The target is a biotin/lipoyl-containing protein from Bacteroidota, and the sequence shown may be only one domain of it: MVLSDNYDLLVERLGLSVNVEAATNEVTAPMPGLILEVLVEVGQEVTGGTPLLVLEAMKMENVLKADGEGTVKAIRVSKGDAVDKRQLLIEME
The starting binder is a nanobody, and residues in both chains are numbered sequentially along the sequences shown: DVQLQESGGGLVQAGGSLRLSCAASGSIFSFDATGWWRQAPGKEREFVARIDNNGGTTLADSVKGRFTISIDSAENTLALQMNRLKPEDTAVYYCFAITDVRYWGQGTQVTVSS

Structure prediction before any mutation:
Amino acid sequence: MVLSDNYDLLVERLGLSVNVEAATNEVTAPMPGLILEVLVEVGQEVTGGTPLLVLEAMKMENVLKADGEGTVKAIRVSKGDAVDKRQLLIEME
Amino acid sequence: DVQLQESGGGLVQAGGSLRLSCAASGSIFSFDATGWWRQAPGKEREFVARIDNNGGTTLADSVKGRFTISIDSAENTLALQMNRLKPEDTAVYYCFAITDVRYWGQGTQVTVSS
């Protein structure tokens, strides 16, 4: 009984590497909030889990982290900025 | 929720040393990073030191060579060894821990007299 091959089919059909690369290249706000601190600099090399910035939302200081390896290409926000959901915060390369 | 409690603050003469500790309610190794900030009267809170989960350390330029950050795994505590203290180091020192959220302790006062 071959019921578990859907994973192989999904990988082939969806082109998952393209979706992962697009998500890796842009760091966007998961919710509206206030930028409290930017923890990285342009040109900095990062790995998965590296803290990038602190976003105040829902009475918490949320820490946004790098999804994988990369280098910070551009930082589009500064401490004190109010941001909207899905707003671009950091570009990676 | 992570709870953090600082200790070890106090009054010390310039040139002296203090060791701050920060106790955490969960395993300190579950944090992605942990460290210290400080706030002097009339100033914004400023970064002091951070240690990440791979052992890398970052210190502010103003404390490099004088302060050392470390984790005591047996005590499940973060420590800040502060040497050659100056009056400019006078501040409330706050421990922080980073998971998906940054948590803060209540702070401990360090006062350096001349």
The structures here are computer models, and each outcome is a computed shift in binding that nobody has measured in the laboratory.

What does D100P do, in the middle of the nanobody's CDR3 loop? The mutant is predicted to diminish binding greatly, so the running best stays as it is. In the starting design, D100 forms a salt bridge with target K65, and its backbone hydrogen-bonds to the backbone of target V63. The model of the mutant gives no dependable position for P100, so its new contacts can't be read. Proline carries no charge, so a likely part of the loss is the missing partner for the positively charged K65.

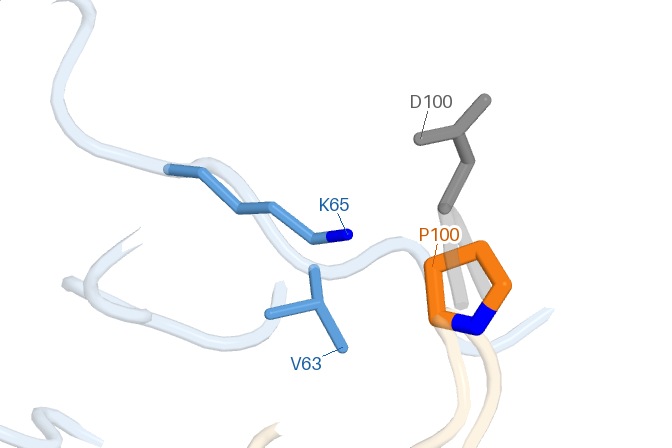
Close-up of D100P, with the old side chain in gray, the new one in orange and target residues V63 and K65 in blue. The close-ups each come from a single predicted structure, whose polar contacts are dashed; the description keeps to bonds found in a majority of the models.

What if two neighbors in CDR3 change together, as I98E/T99W? Predicted binding is reduced by a wide margin, and neither change is kept. I98 packs against target P51 and V63, while the backbone of T99 hydrogen-bonds to target K65. Neither new residue can be placed reliably. A charged glutamate is probably a poor replacement for isoleucine beside proline and valine, but the mutant can't show how much of the loss belongs to E98 and how much to W99.

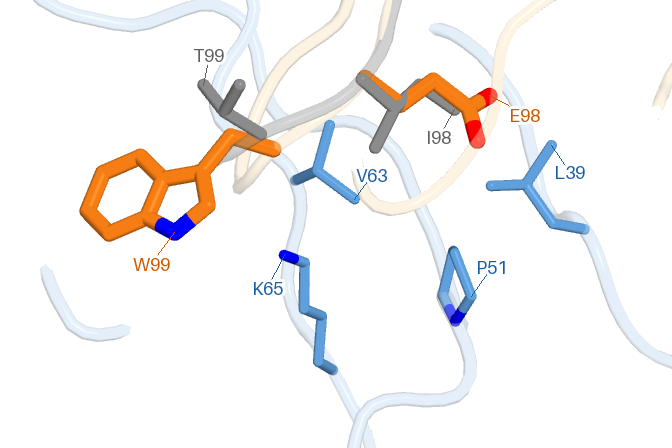
Close-up of I98E/T99W laid onto the earlier design's pose, with target residues L39, P51, V63 and K65.

How does the nanobody respond to T99D/R102S, two more changes in CDR3? This mutant is predicted to destabilize the complex severely, and the running best is unchanged. R102 has a large role before the change: it forms salt bridges with target E37 and E61, packs on target V54, and shares a backbone hydrogen bond with E61. Serine is short and uncharged, so it can't replace those salt bridges, which may account for some of the damage. The share due to D99 remains unknown, because the modelled positions of both new residues are uncertain.

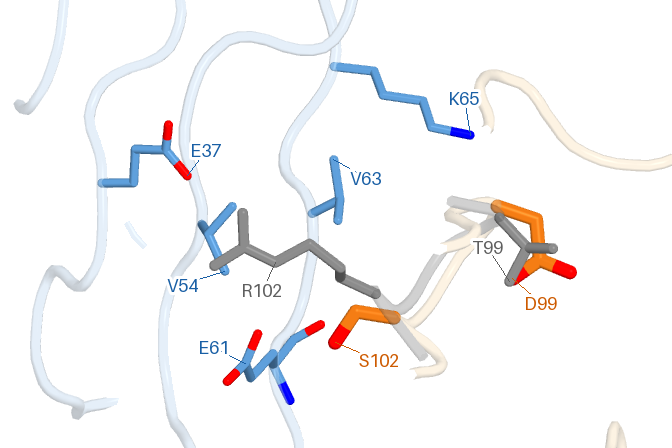
Close-up of T99D/R102S laid onto the earlier design's pose, with target residues E37, V54, E61, V63 and K65.

And I98L/R102D, which pairs a modest swap of one greasy side chain for another with a reversal of charge? Predicted binding is again reduced by a large amount, so both original residues remain. I98 sits against target P51 and V63, and R102 bridges the acidic residues E37 and E61. Aspartate would bring negative charge toward negative charge, a plausible source of trouble. The model doesn't settle on a pose for either new side chain, and the result says nothing certain about L98 by itself.

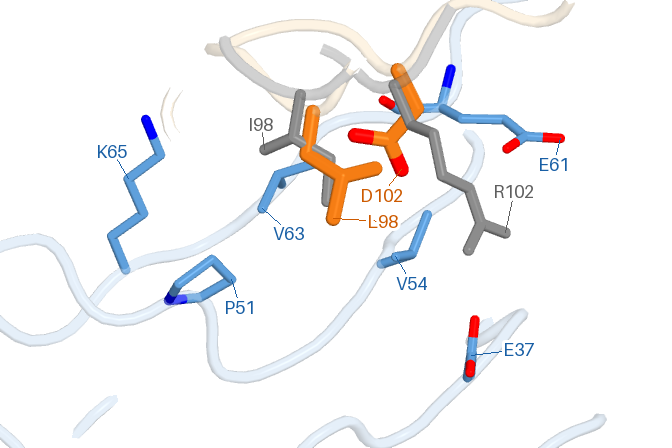
Close-up of I98L/R102D laid onto the earlier design's pose, with target residues E37, P51, V54, E61, V63 and K65.

What follows from D32A, a single change in CDR1? The mutant is predicted to diminish binding, a clear loss, and D32 stays in the running best. That aspartate forms a salt bridge with target K65. Alanine is small and has no charge, so it can't make the same interaction, which probably explains at least part of the result. Where A32 ends up is not clear from the model.

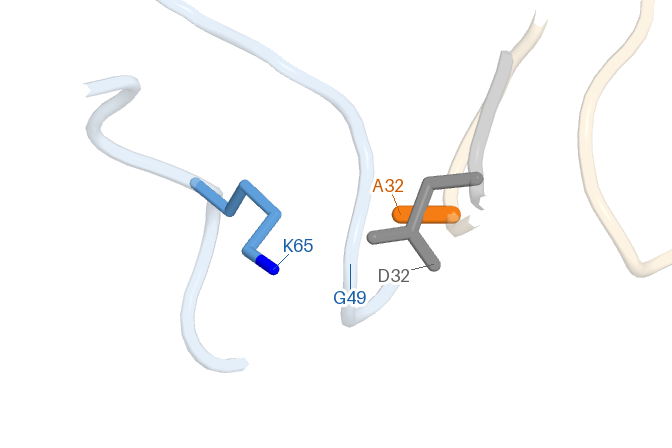
Close-up of D32A, with target residues G49 and K65.

Can CDR3 take two much larger side chains at once, as T99W/V101R? The pair is predicted to destabilize the complex strongly, and neither change is carried forward. Beforehand, the backbone of T99 hydrogen-bonds to target K65, and V101 makes only light contact with target E61, N62 and V63. An arginine near E61 might look attractive on charge alone, yet the mutant fares badly. Bulk is one possible reason, but with two changes and no trustworthy placement for either residue, the contacts don't settle the matter.

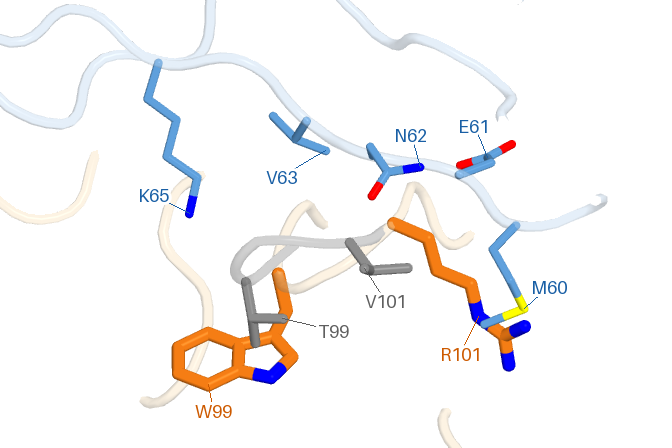
Close-up of T99W/V101R, with target residues M60, E61, N62, V63 and K65.

What if positive charge is added in both CDR1 and CDR3, through D32K/T99R? Predicted binding is sharply reduced, and the running best keeps D32 and T99. Both positions meet target K65 in the starting design, D32 through a salt bridge and T99 through a backbone hydrogen bond. Two new positive side chains near a lysine would be expected to repel it. The model can't fix either one in place, and it doesn't separate their effects.

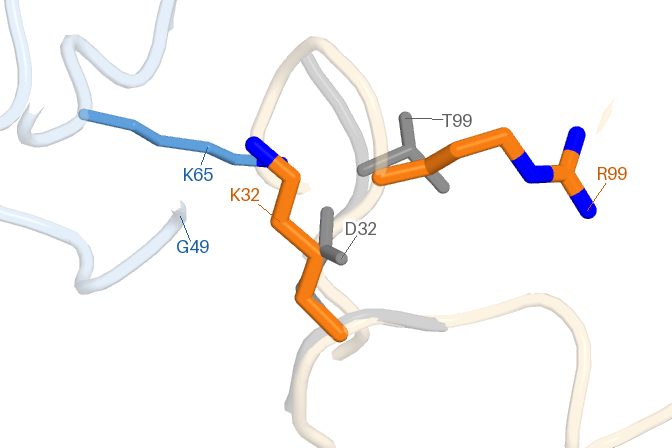
Close-up of D32K/T99R laid onto the earlier design's pose, with target residues G49 and K65.

What does I98T do when it is made alone in CDR3? This mutant is predicted to diminish binding, plainly though not as drastically as some others, so I98 is retained. The isoleucine packs on target P51 and V63. Threonine is smaller and more polar, so it probably offers less greasy surface to those two residues. Its own contacts remain unresolved in the model.

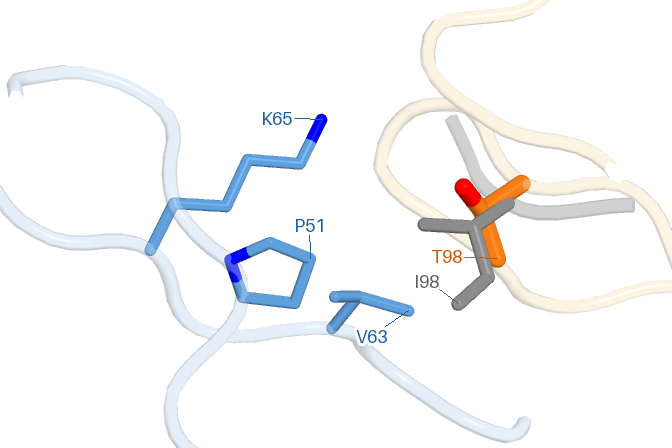
Close-up of I98T, with target residues P51, V63 and K65.

How does V101D, another single change in CDR3, affect the complex? It is predicted to destabilize it by a large margin, and the valine stays. V101 has only slight contact with target E61, N62 and V63, so the size of the loss is not obvious from what it was doing before. One reasonable inference is repulsion, since aspartate and E61 are both negatively charged. D101 has no firmly predicted position that could confirm this.

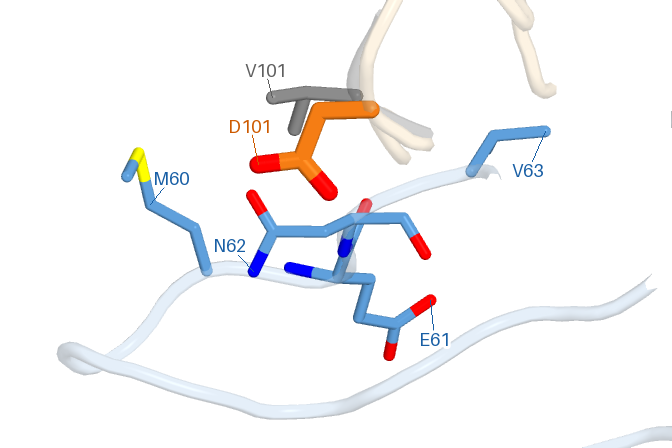
Close-up of V101D laid onto the earlier design's pose, with target residues M60, E61, N62 and V63.

What is the effect of R102E, which reverses the charge near the end of CDR3 and changes nothing else? Predicted binding is greatly reduced, and R102 is kept. Since this is the only change, the loss can be assigned to this position. The arginine forms salt bridges with target E37 and E61 and packs on V54. Glutamate would be expected to repel those two acidic residues instead of attracting them, although the model gives no reliable view of E102.

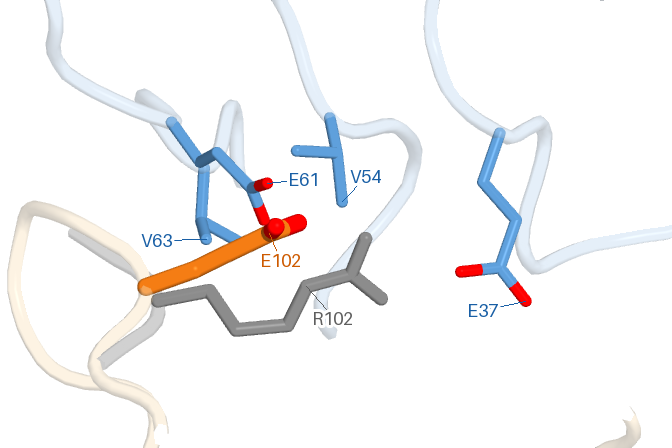
Close-up of R102E laid onto the earlier design's pose, with target residues E37, V54, E61 and V63.

Does the answer differ for I98L/R102Q, where the arginine gives way to a polar but neutral side chain? It doesn't: the mutant is predicted to diminish binding severely, and the running best stands. Glutamine avoids the repulsion expected of an acid, but it has no charge with which to replace the salt bridges to target E37 and E61. That is a likely contributor. L98 changes at the same time, next to P51 and V63, so its part can't be isolated, and neither residue is confidently placed.

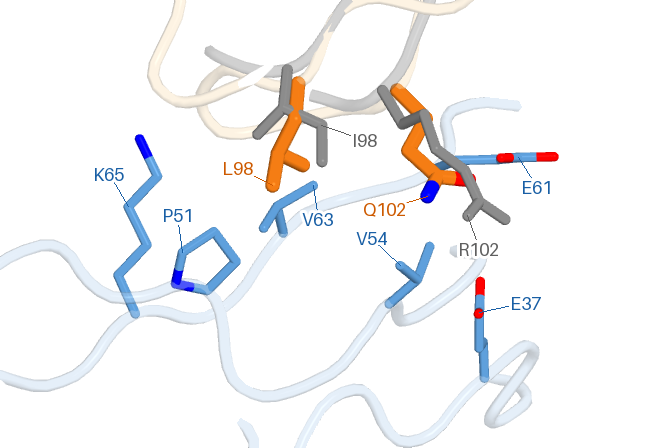
Close-up of I98L/R102Q laid onto the earlier design's pose, with target residues E37, P51, V54, E61, V63 and K65.

What happens with T99E/D100Y, which moves the negative charge one position along CDR3 and puts an aromatic ring where it used to be? The complex is predicted to be strongly destabilized, and both changes are dropped. D100 forms a salt bridge with target K65, which the neutral tyrosine can't reproduce. E99 does carry a negative charge, but it evidently doesn't rescue the pair. The model leaves both side chains unsettled, so their separate effects are unknown.

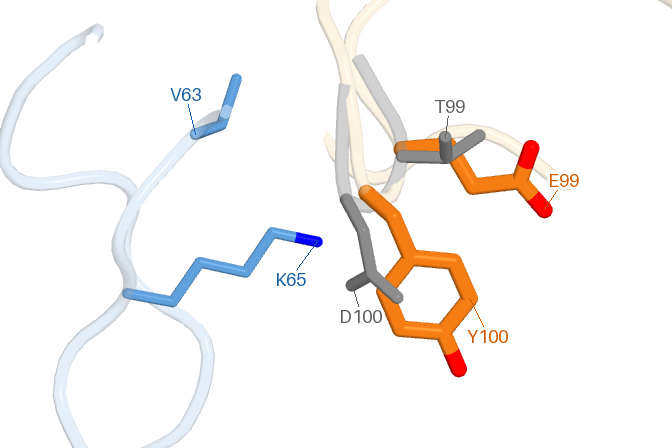
Close-up of T99E/D100Y, with target residues V63 and K65.

And if the replacements are small and polar, as in D32S/T99N? Predicted binding is reduced, clearly but less than in the worst cases, and the running best doesn't change. Serine is polar but uncharged, so it can't keep the salt bridge that D32 makes with target K65. That probably matters here, though N99 may also contribute. Neither new residue adopts a pose worth interpreting.

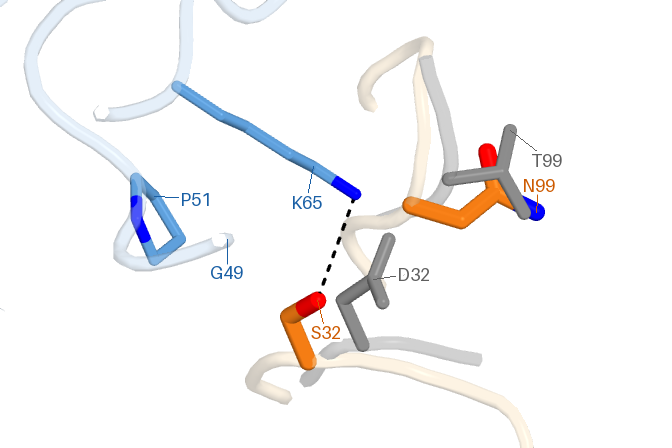
Close-up of D32S/T99N, with target residues G49, P51 and K65.

What comes of F29D/A33M, two changes within CDR1? Predicted binding is improved, and this mutant becomes the running best. Neither F29 nor A33 has a lasting contact with the target beforehand. Afterward D29 still has none, while M33 packs on target P51, and the unchanged V101 now packs on target E61. The larger, greasy methionine probably helps by covering the proline. Because the changes arrive together, however, a contribution from D29 can't be excluded.

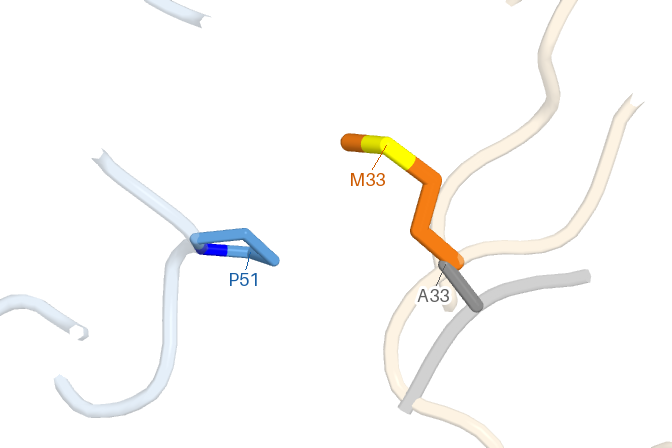
Close-up of A33M, with target residue P51.

With those changes in place, what does G56R/T99L add, one change in CDR2 and one in CDR3? The mutant is predicted to boost binding further, a plain gain, and both changes are carried forward. G56 has no steady contact with the target, whereas R56 packs on target Q44. L99 keeps the backbone hydrogen bond to target K65 that T99 made. The added reach of arginine is a likely benefit, but the trial doesn't divide the gain between the two positions.

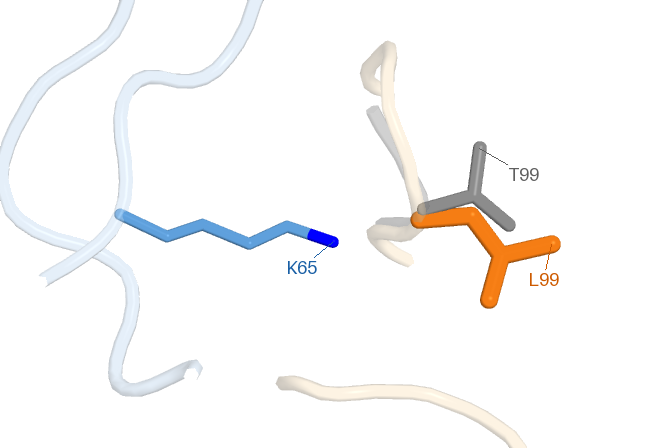
Close-up of T99L, with target residue K65.

What does I98M do on top of all this, as a single change in CDR3? It is predicted to stabilize the complex by a large margin and becomes the running best. I98 packs on target P51 and V63; M98 keeps both and also packs on L39. Elsewhere, the nanobody's N53 gains a hydrogen bond to target T50. Methionine is long and greasy, which probably suits this nonpolar patch.

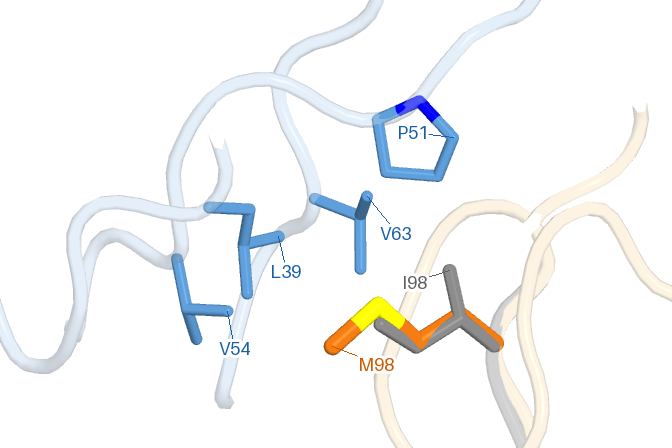
Close-up of I98M, with target residues L39, P51, V54 and V63.

Which design stands at the end? It is the one carrying F29D/A33M/G56R/I98M/T99L, predicted to bind far better than the starting nanobody, with a confidently modelled interface: DVQLQESGGGLVQAGGSLRLSCAASGSIDSFDMTGWWRQAPGKEREFVARIDNNGRTTLADSVKGRFTISIDSAENTLALQMNRLKPEDTAVYYCFAMLDVRYWGQGTQVTVSS

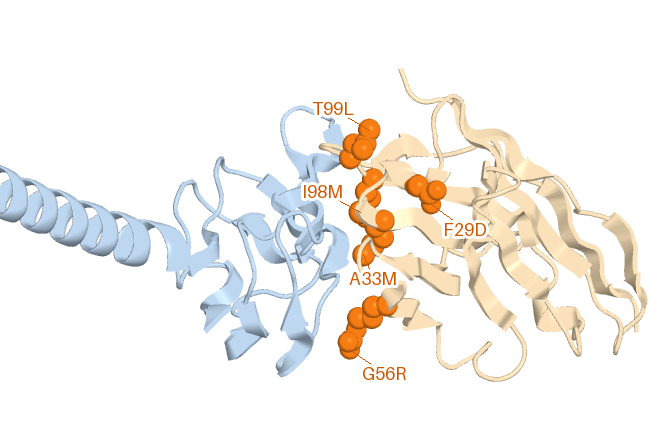
The whole final complex, with the target in pale blue, the binder in pale orange and the side chains that differ from the start shown as orange spheres.

What, then, does this target want from a binder? The predictions favor a greasy center with charges matched around it. At position 98, methionine covers target L39, P51 and V63, while threonine alone is worse; leucine was tried only beside changes to R102, so it remains untested on its own. M33 adds to the same patch, covering L39 and P51, though its gain came together with D29.

Around that center, charge matters. Target K65 favors negative partners, D32 and D100: removing the charge at D32 alone, or replacing D100 with proline, is predicted to hurt. Target E37 and E61 favor the positive R102. Reversing its charge alone is strongly unfavorable, and no mutant with serine, aspartate or glutamine there does well, though each carried a second change. In the final model, R50 also forms a salt bridge with E37, and R56 forms one with E41 while packing on Q44. N53 and N54 add polar contacts along the target's 47–50 loop.

Two positions call for more caution. V101 packs on E61 in the final model, and aspartate there is predicted to be harmful; arginine also fares poorly, but only alongside W99. At position 99, leucine is accepted together with R56, while tryptophan, aspartate, arginine, glutamate and asparagine all appear in losing pairs, so none of them is judged alone. The safest course is to keep the charges at 32, 100 and 102, keep position 98 greasy, and avoid placing acids opposite E37 and E61.